# A minibinder for a Fusarium ricin B lectin domain

The target was a ricin B lectin domain-containing protein from Fusarium, possibly just one domain of it. Its site combined an exposed hydrophobic patch (F88, I112, V113, F114), the N66 to Q69 loop, and a neighboring surface running from D40 to M47. All structures and binding effects described here were computed, and none was measured.

Target sequence: MSGATVTLNTPQDGDIMYTVQQNEFKEAEYGGEGNKTIFDWSFGPVMNQGCIDLNTYEIKITPTYNGIQAGTLDGSLKDGMGINLDLFTAKGSQRWYLKNGNEIWTNLDIKIVFDGSFQGDYKIMSF

The starting binder had 63 residues and approached the site with a helix and three strands. Each mutant was compared with its parent, the best design up to that point.

Starting binder: EDYNYKGVIANTFEFDKKSGKFVLIETLELSMDEFKKFFKKVRKEFYKNKDPRKNYEYIPIKN

The predicted pose of the binder on its target:
């Protein structure tokens, strides 16, 4: 029978960090309105797909880590957003932030089983 | 200690547009050596396709 592969925990009040853990969980859906620009970025075993509203800086990101989808994060690029990885196959964190007022950037600080570490800051897109 | 596993159950899911859910399409019981090979194959396929319609679950088998 099918089941969820991971649990995506939303940040606590005043926090910007999600946490993804391996266990059973049904993904929550988030309604989005006025989404304007879609992006699709990847680096090594990491894929980030999502959209940003260029007027409000609301951003939705679905990160995938070597074939494991973490679910969809929903936040403000003005505040930043991040995810802590507590998976059997992946540990560490990824963060997303606004740079220069018009660029989506990400920081990787993760270890992937059999694949090593991925550390660095990368531009996802300009807008 | 807690990561000394006998093997891994690897579940492969594919997104089914009709149901709107990921549906299990394959279950494998793998030794740790077989899991390493499987994980590398998934990495290779992931880089090639960047296809979010596949999803994976790995359940470690404790000793």
């Amino acid at each position: 029978m099918s089941g969820a592969t991971v649990t995506l925990n939303t940040p606590q009040d005043g926090d910007i960090m999600y946490t993804v853990q391996q266990n059973e969980f049904k993904e929550a859906e988030y309604g989005g309105e006025g989404n304007k620009t879609i992006f699709d970025w990847s680096f090594g075993p990491v894929m980030n797909q999502g959209c940003i509203d260029l007027n409000t800086y609301e951003i939705k990101i679905t990160p995938t880590y070597n074939g494991i989808q973490a679910g969809t994060l929903d936040g403000s690029l003005k505040d930043g957003m991040g995810i802590n990885l507590d998976l059997f196959t992946a540990k560490g964190s990824q963060r997303w932030y606004l740079k220069n007022g018009n660029e989506i950037w990400t920081n990787l600080d993760i270890k992937i089983v059999f694949d090593g570490s991925f550390q660095g800051d990368y531009k996802i897109m300009s807008f | 200690e807690d990561y000394n596993y006998k093997g891994v159950i690897a579940n492969t899911f594919e997104f089914d547009k009709k149901s709107g859910k990921f549906v299990l399409i394959e279950t494998l019981e793998l030794s740790m050596d077989e899991f390493k090979k499987f994980f590398k194959k998934v990495r290779k396929e992931f880089y090639k396709n960047k296809d979010p319609r596949k999803n994976y679950e790995y359940i470690p088998i404790k000793n």

## The helix and the target's N66 loop

We began with V42->T in the binder's helix, and the mutant ranked worse. Valine had only grazed the target's N66 and G67, and with threonine the model could not place the binder reliably. Threonine has a similar shape but carries a hydroxyl, so the position may have needed a nonpolar group to support the binder's own fold.

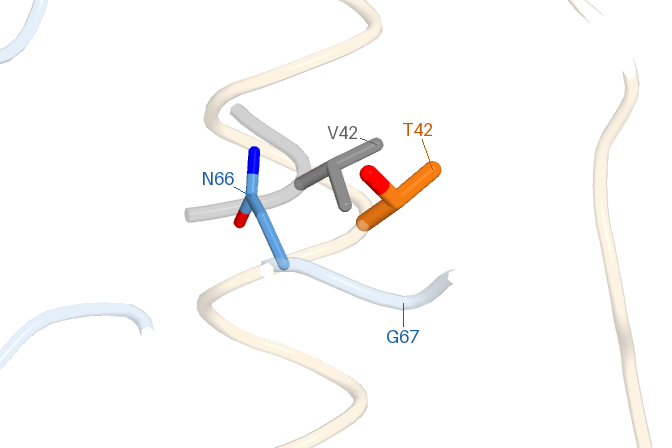
V42->T near target N66 and G67, with the old side chain in gray, the new one in orange and target residues in blue. Here and below, any dashes link polar atoms that lie close in one sampled model; the description keeps to bonds found in a majority of the models.

One helical turn away, F39->I left the ranking about the same. The ring had rested against target N66, T89, I112, V113 and F114, whereas isoleucine reached only N66. Binder F35 picked up T89, which may have offset some of the loss.

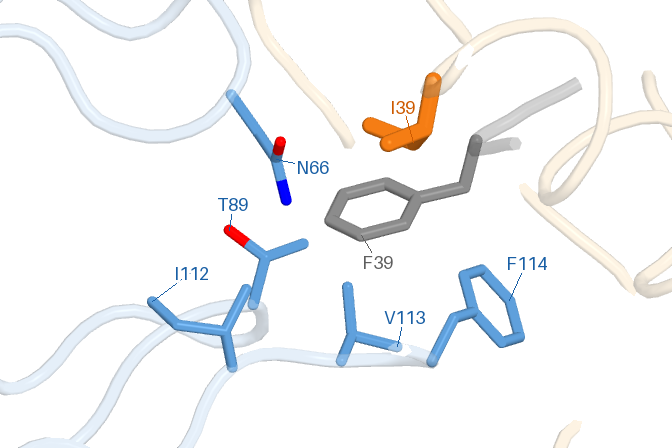
F39->I with target N66, T89, I112, V113 and F114.

In the binder's third strand, N55->G had a negative predicted effect. Asparagine had leaned on target Q69 and hydrogen-bonded to its backbone, while the mutant had no dependable pose. Glycine removes the side chain and loosens the backbone, which could have unsettled the strand.

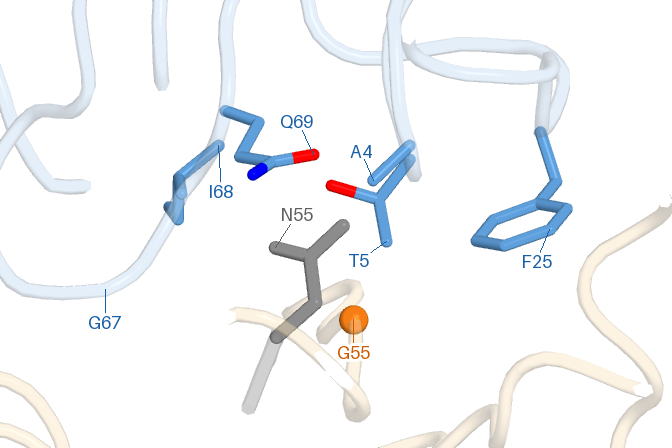
N55->G with target A4, T5, F25 and G67 to Q69.

The next mutant combined F22->Y in the second strand, F46->Q in the helix and I59->S in the third strand, and the modelled interface improved. Binder F22 had simply rested on target Q69, but tyrosine hydrogen-bonded to it. F46 had covered target P45, M47, T64 and G67; glutamine stayed against M47 and hydrogen-bonded to the backbone of P45 and G67. Serine gave up isoleucine's faint contact with target Q22.

Exposed backbone groups offer partners that an amide can use and a phenyl ring cannot, although no substitution could be credited alone. All three went into the new parent.

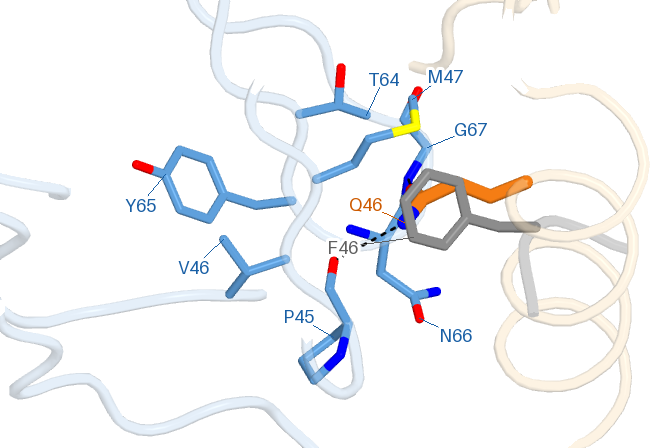
F46->Q with target P45 to M47 and T64 to G67.

## The edges of the site

K50->R, in the loop after the helix, made the binder more likely to bind, by the model. In the parent, lysine had offered a backbone hydrogen bond to target Q49. Arginine kept it, formed a salt bridge with D40, hydrogen-bonded to S42 and lay against M47. Its broad guanidinium group probably suited the adjacent acid and hydroxyl better than lysine's single amine. R50 was carried forward.

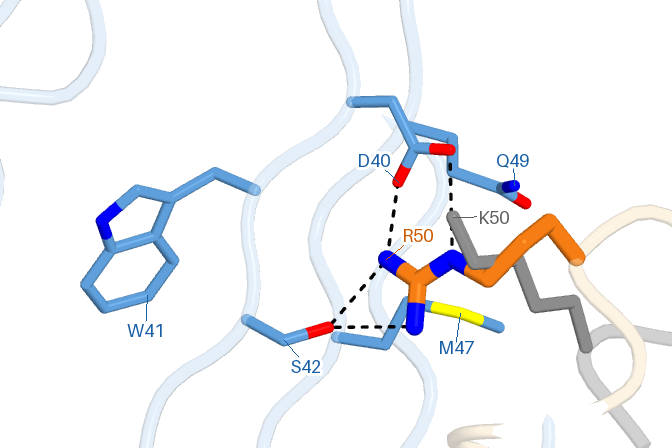
K50->R with target D40, W41, S42, M47 and Q49.

F13->Y, in the binder's first strand, was computed to be about neutral. Phenylalanine had sat against target A4, T5 and F25, and tyrosine touched G3 and T5 instead. The ring seemed to be accommodated, but its hydroxyl found no hydrogen bond to the target, and the parent stayed.

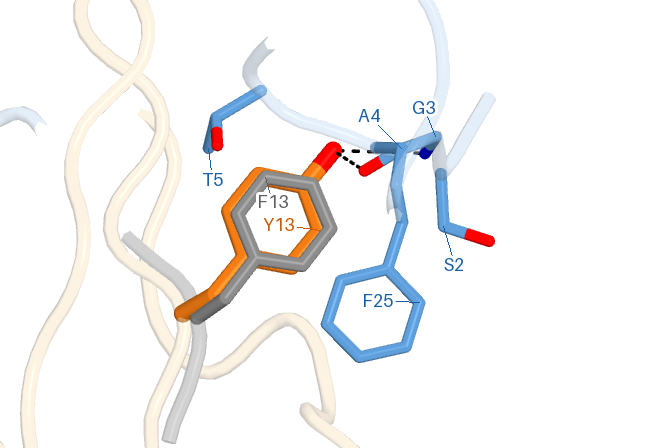
F13->Y with target S2 to T5 and F25.

G20->Q, in the second strand, also made little difference to the ranking. Glycine had brushed target A28, and glutamine merely brushed E29. So far out on the rim, a flexible polar side chain apparently had little to gain.

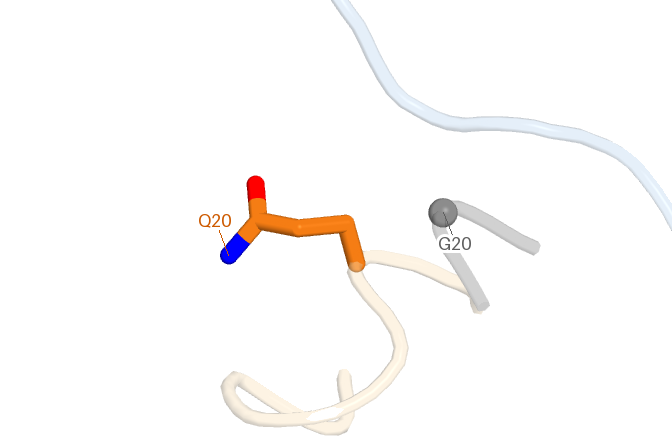
G20->Q, with no target residue near enough to be drawn.

## The patch around F88 and F114

Y3->F in the binder's N-terminal loop came together with F35->R and K36->L in the helix, and the modelled interface deteriorated sharply. Y3 had hydrogen-bonded to the backbone of target F88 and nestled against F88 and V113. F35 had touched F88 and F114, and K36 had touched F114. The mutant's placement was uncertain. Losing the tyrosine hydroxyl or putting a charge into the aromatic cluster could each explain this, but the substitutions were not separated.

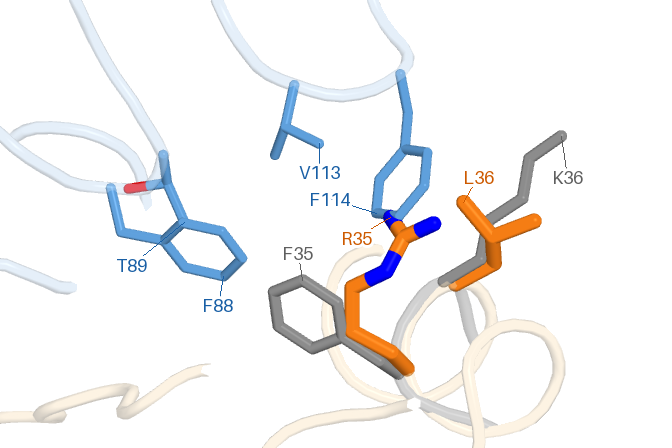
F35->R and K36->L, laid onto the parent's pose, with target F88, T89, V113 and F114.

## The helix beside P45 and the supporting strands

Q46->N ranked far worse. The binder's glutamine had been hydrogen-bonding to the backbone of target P45, N66 and G67, while touching M47 and T64. Asparagine only skimmed the surface, and binder R43 also lost its hydrogen bond to N66. The same amide, on a side chain one methylene shorter, presumably could not reach its partners.

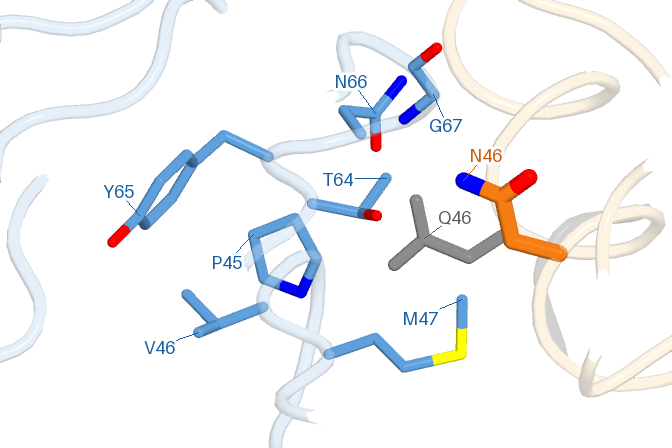
Q46->N with target P45 to M47 and T64 to G67.

The combination of R43->K and Y47->M in the helix with Y56->E in the third strand was computed to be strongly unfavorable. Binder R43 had formed a salt bridge with target D115 and a hydrogen bond with N66. Y47 had hydrogen-bonded to the backbone of G44, and Y56 had paired backbone to backbone with G67. No trustworthy pose emerged. Lysine kept the charge but not arginine's geometry, and both rings were gone, so the blame could not be assigned.

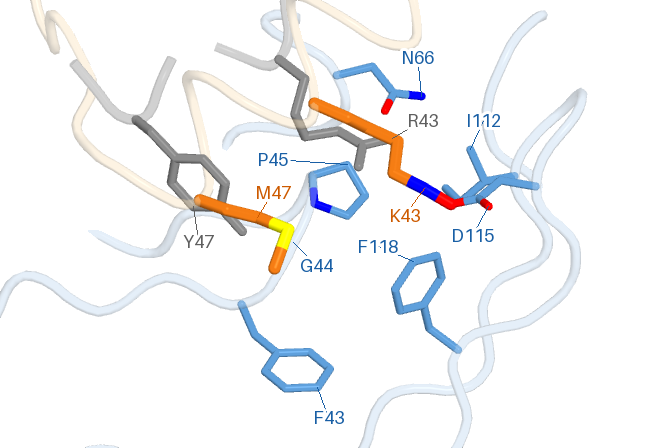
R43->K and Y47->M with target F43 to P45, N66, I112, D115 and F118.

With F13->D, the binder was much less likely to bind, by the model. The first-strand ring that had lain on target A4, T5 and F25 became a short carboxylate, and the model settled on no clear arrangement. Since tyrosine had been tolerated, this position probably needed an uncharged ring or similar bulk.

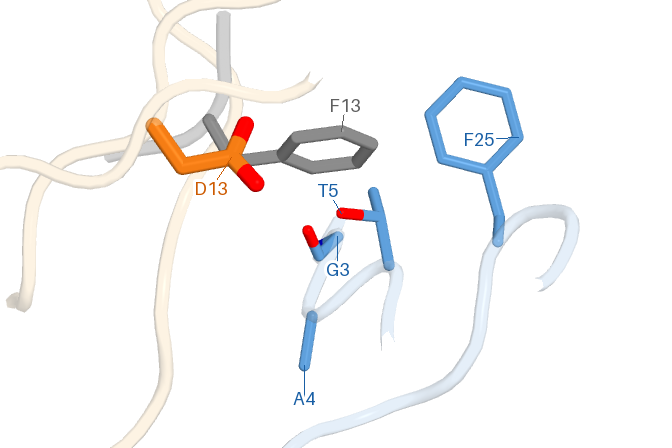
F13->D with target G3, A4, T5 and F25.

A mutant carrying V8->I in the first strand, R43->K and N55->G ranked far below the parent. Binder V8 had touched target F88, R43 had engaged N66 and D115, and N55 had held Q69. Again the pose was unresolved. N55->G had already been unfavorable in an earlier parent, so this said little about isoleucine or lysine individually.

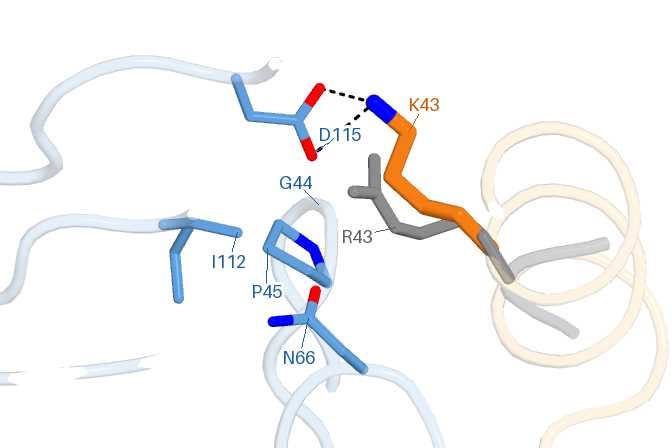
R43->K with target G44, P45, N66, I112 and D115.

For G20->V, the predicted effect was strongly negative. Glycine had scarcely met target A28, and valine made no lasting contact. Elsewhere, binder Y3 lost its hydrogen bond to target F88, F15 left Y30, and Y22 left A28. Local contacts did not explain the size of the effect. Because glutamine had been tolerated, valine's branching next to the backbone may have distorted the strand.

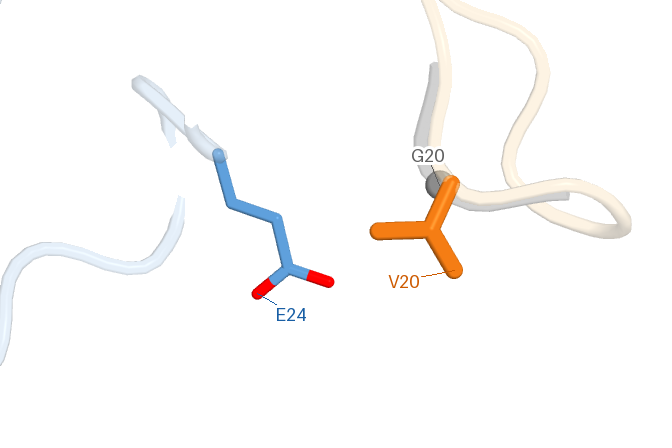
G20->V near target E24, with the old binder laid onto the new pose.

## The surface from D115 to Q69

The modelled interface deteriorated greatly with R43->L. Leucine still touched target P45, N66 and D115 and made a backbone hydrogen bond to N66, but it could not replace arginine's salt bridge. Binder Y47 gained a hydrogen bond to D115, while Q46 lost its hold on P45, M47 and T64. Filling the space was apparently not enough.

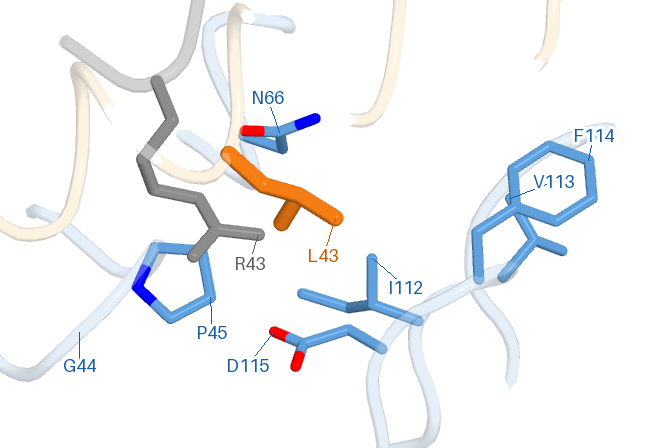
R43->L with target G44, P45, N66 and I112 to D115.

R43->V likewise ranked far worse. Valine remained against target P45 and N66, without arginine's hydrogen bond to N66 or salt bridge to D115. Together, the two nonpolar replacements suggested that this helix position depended on a long, charged hydrogen-bond donor.

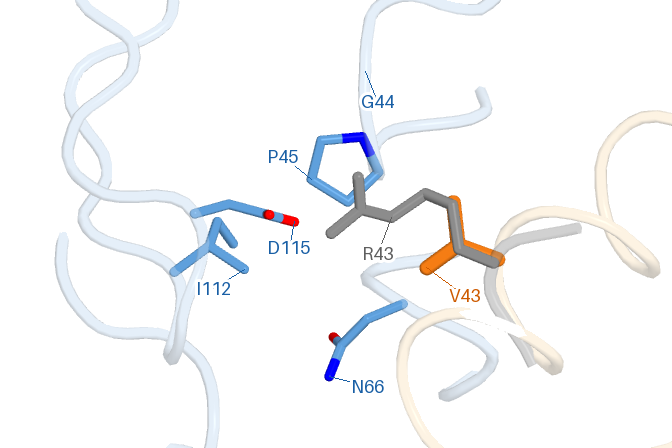
R43->V with target G44, P45, N66, I112 and D115.

N55->T was computed to be favorable, and it was kept. Asparagine's hydrogen bond to the backbone of target Q69 disappeared, leaving threonine in light contact with A4, T5 and G67 to Q69. Binder Y56 also lost its backbone pairing with G67, so the contacts did not account for the gain. Threonine favors strand conformations, and it may have steadied a segment that glycine had loosened.

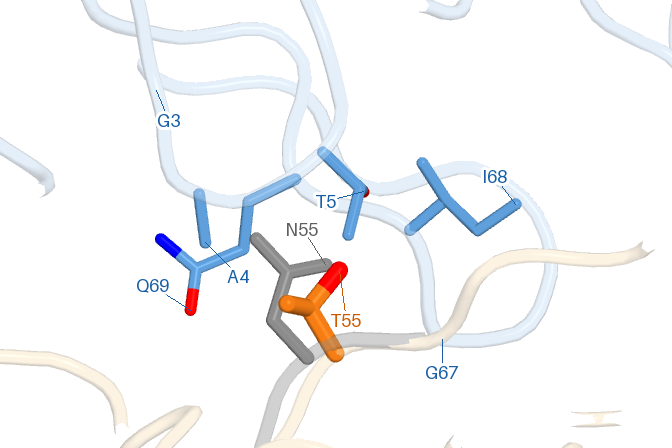
N55->T with target G3 to T5 and G67 to Q69.

## What the target asked of a binder

The best design overall carried F22->Y, F46->Q, K50->R, N55->T and I59->S. It ranked far better than the starting binder, and its interface was predicted with confidence.

Final binder: EDYNYKGVIANTFEFDKKSGKYVLIETLELSMDEFKKFFKKVRKEQYKNRDPRKTYEYSPIKN

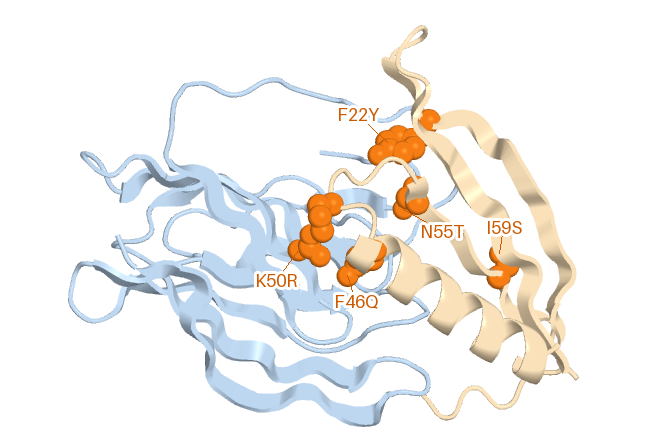
The final complex, with the target in pale blue, the binder in pale orange and side chains that differ from the start as orange spheres.

The predictions favored a polar helix face and adjoining loop, with side chains long enough to reach their partners: binder R43 for target D115 and N66, Q46 for the backbone of P45, N66 and G67, and R50 for D40 and S42. Beside them, binder Y3, Y5, F35, F39 and Y58 covered the target's hydrophobic patch, although most were not tested singly and position 39 tolerated isoleucine. On the strands, the model favored an aromatic ring at binder position 13 and threonine at 55. Y22 supplied a hydrogen bond to target Q69, but its own contribution was not isolated.

The predictions argued against a nonpolar residue at binder position 43, a shorter amide at 46, aspartate at 13 and glycine at 55. They also disfavored threonine at 42 and valine at 20, positions that hardly touched the target and may have mattered through the binder's own shape.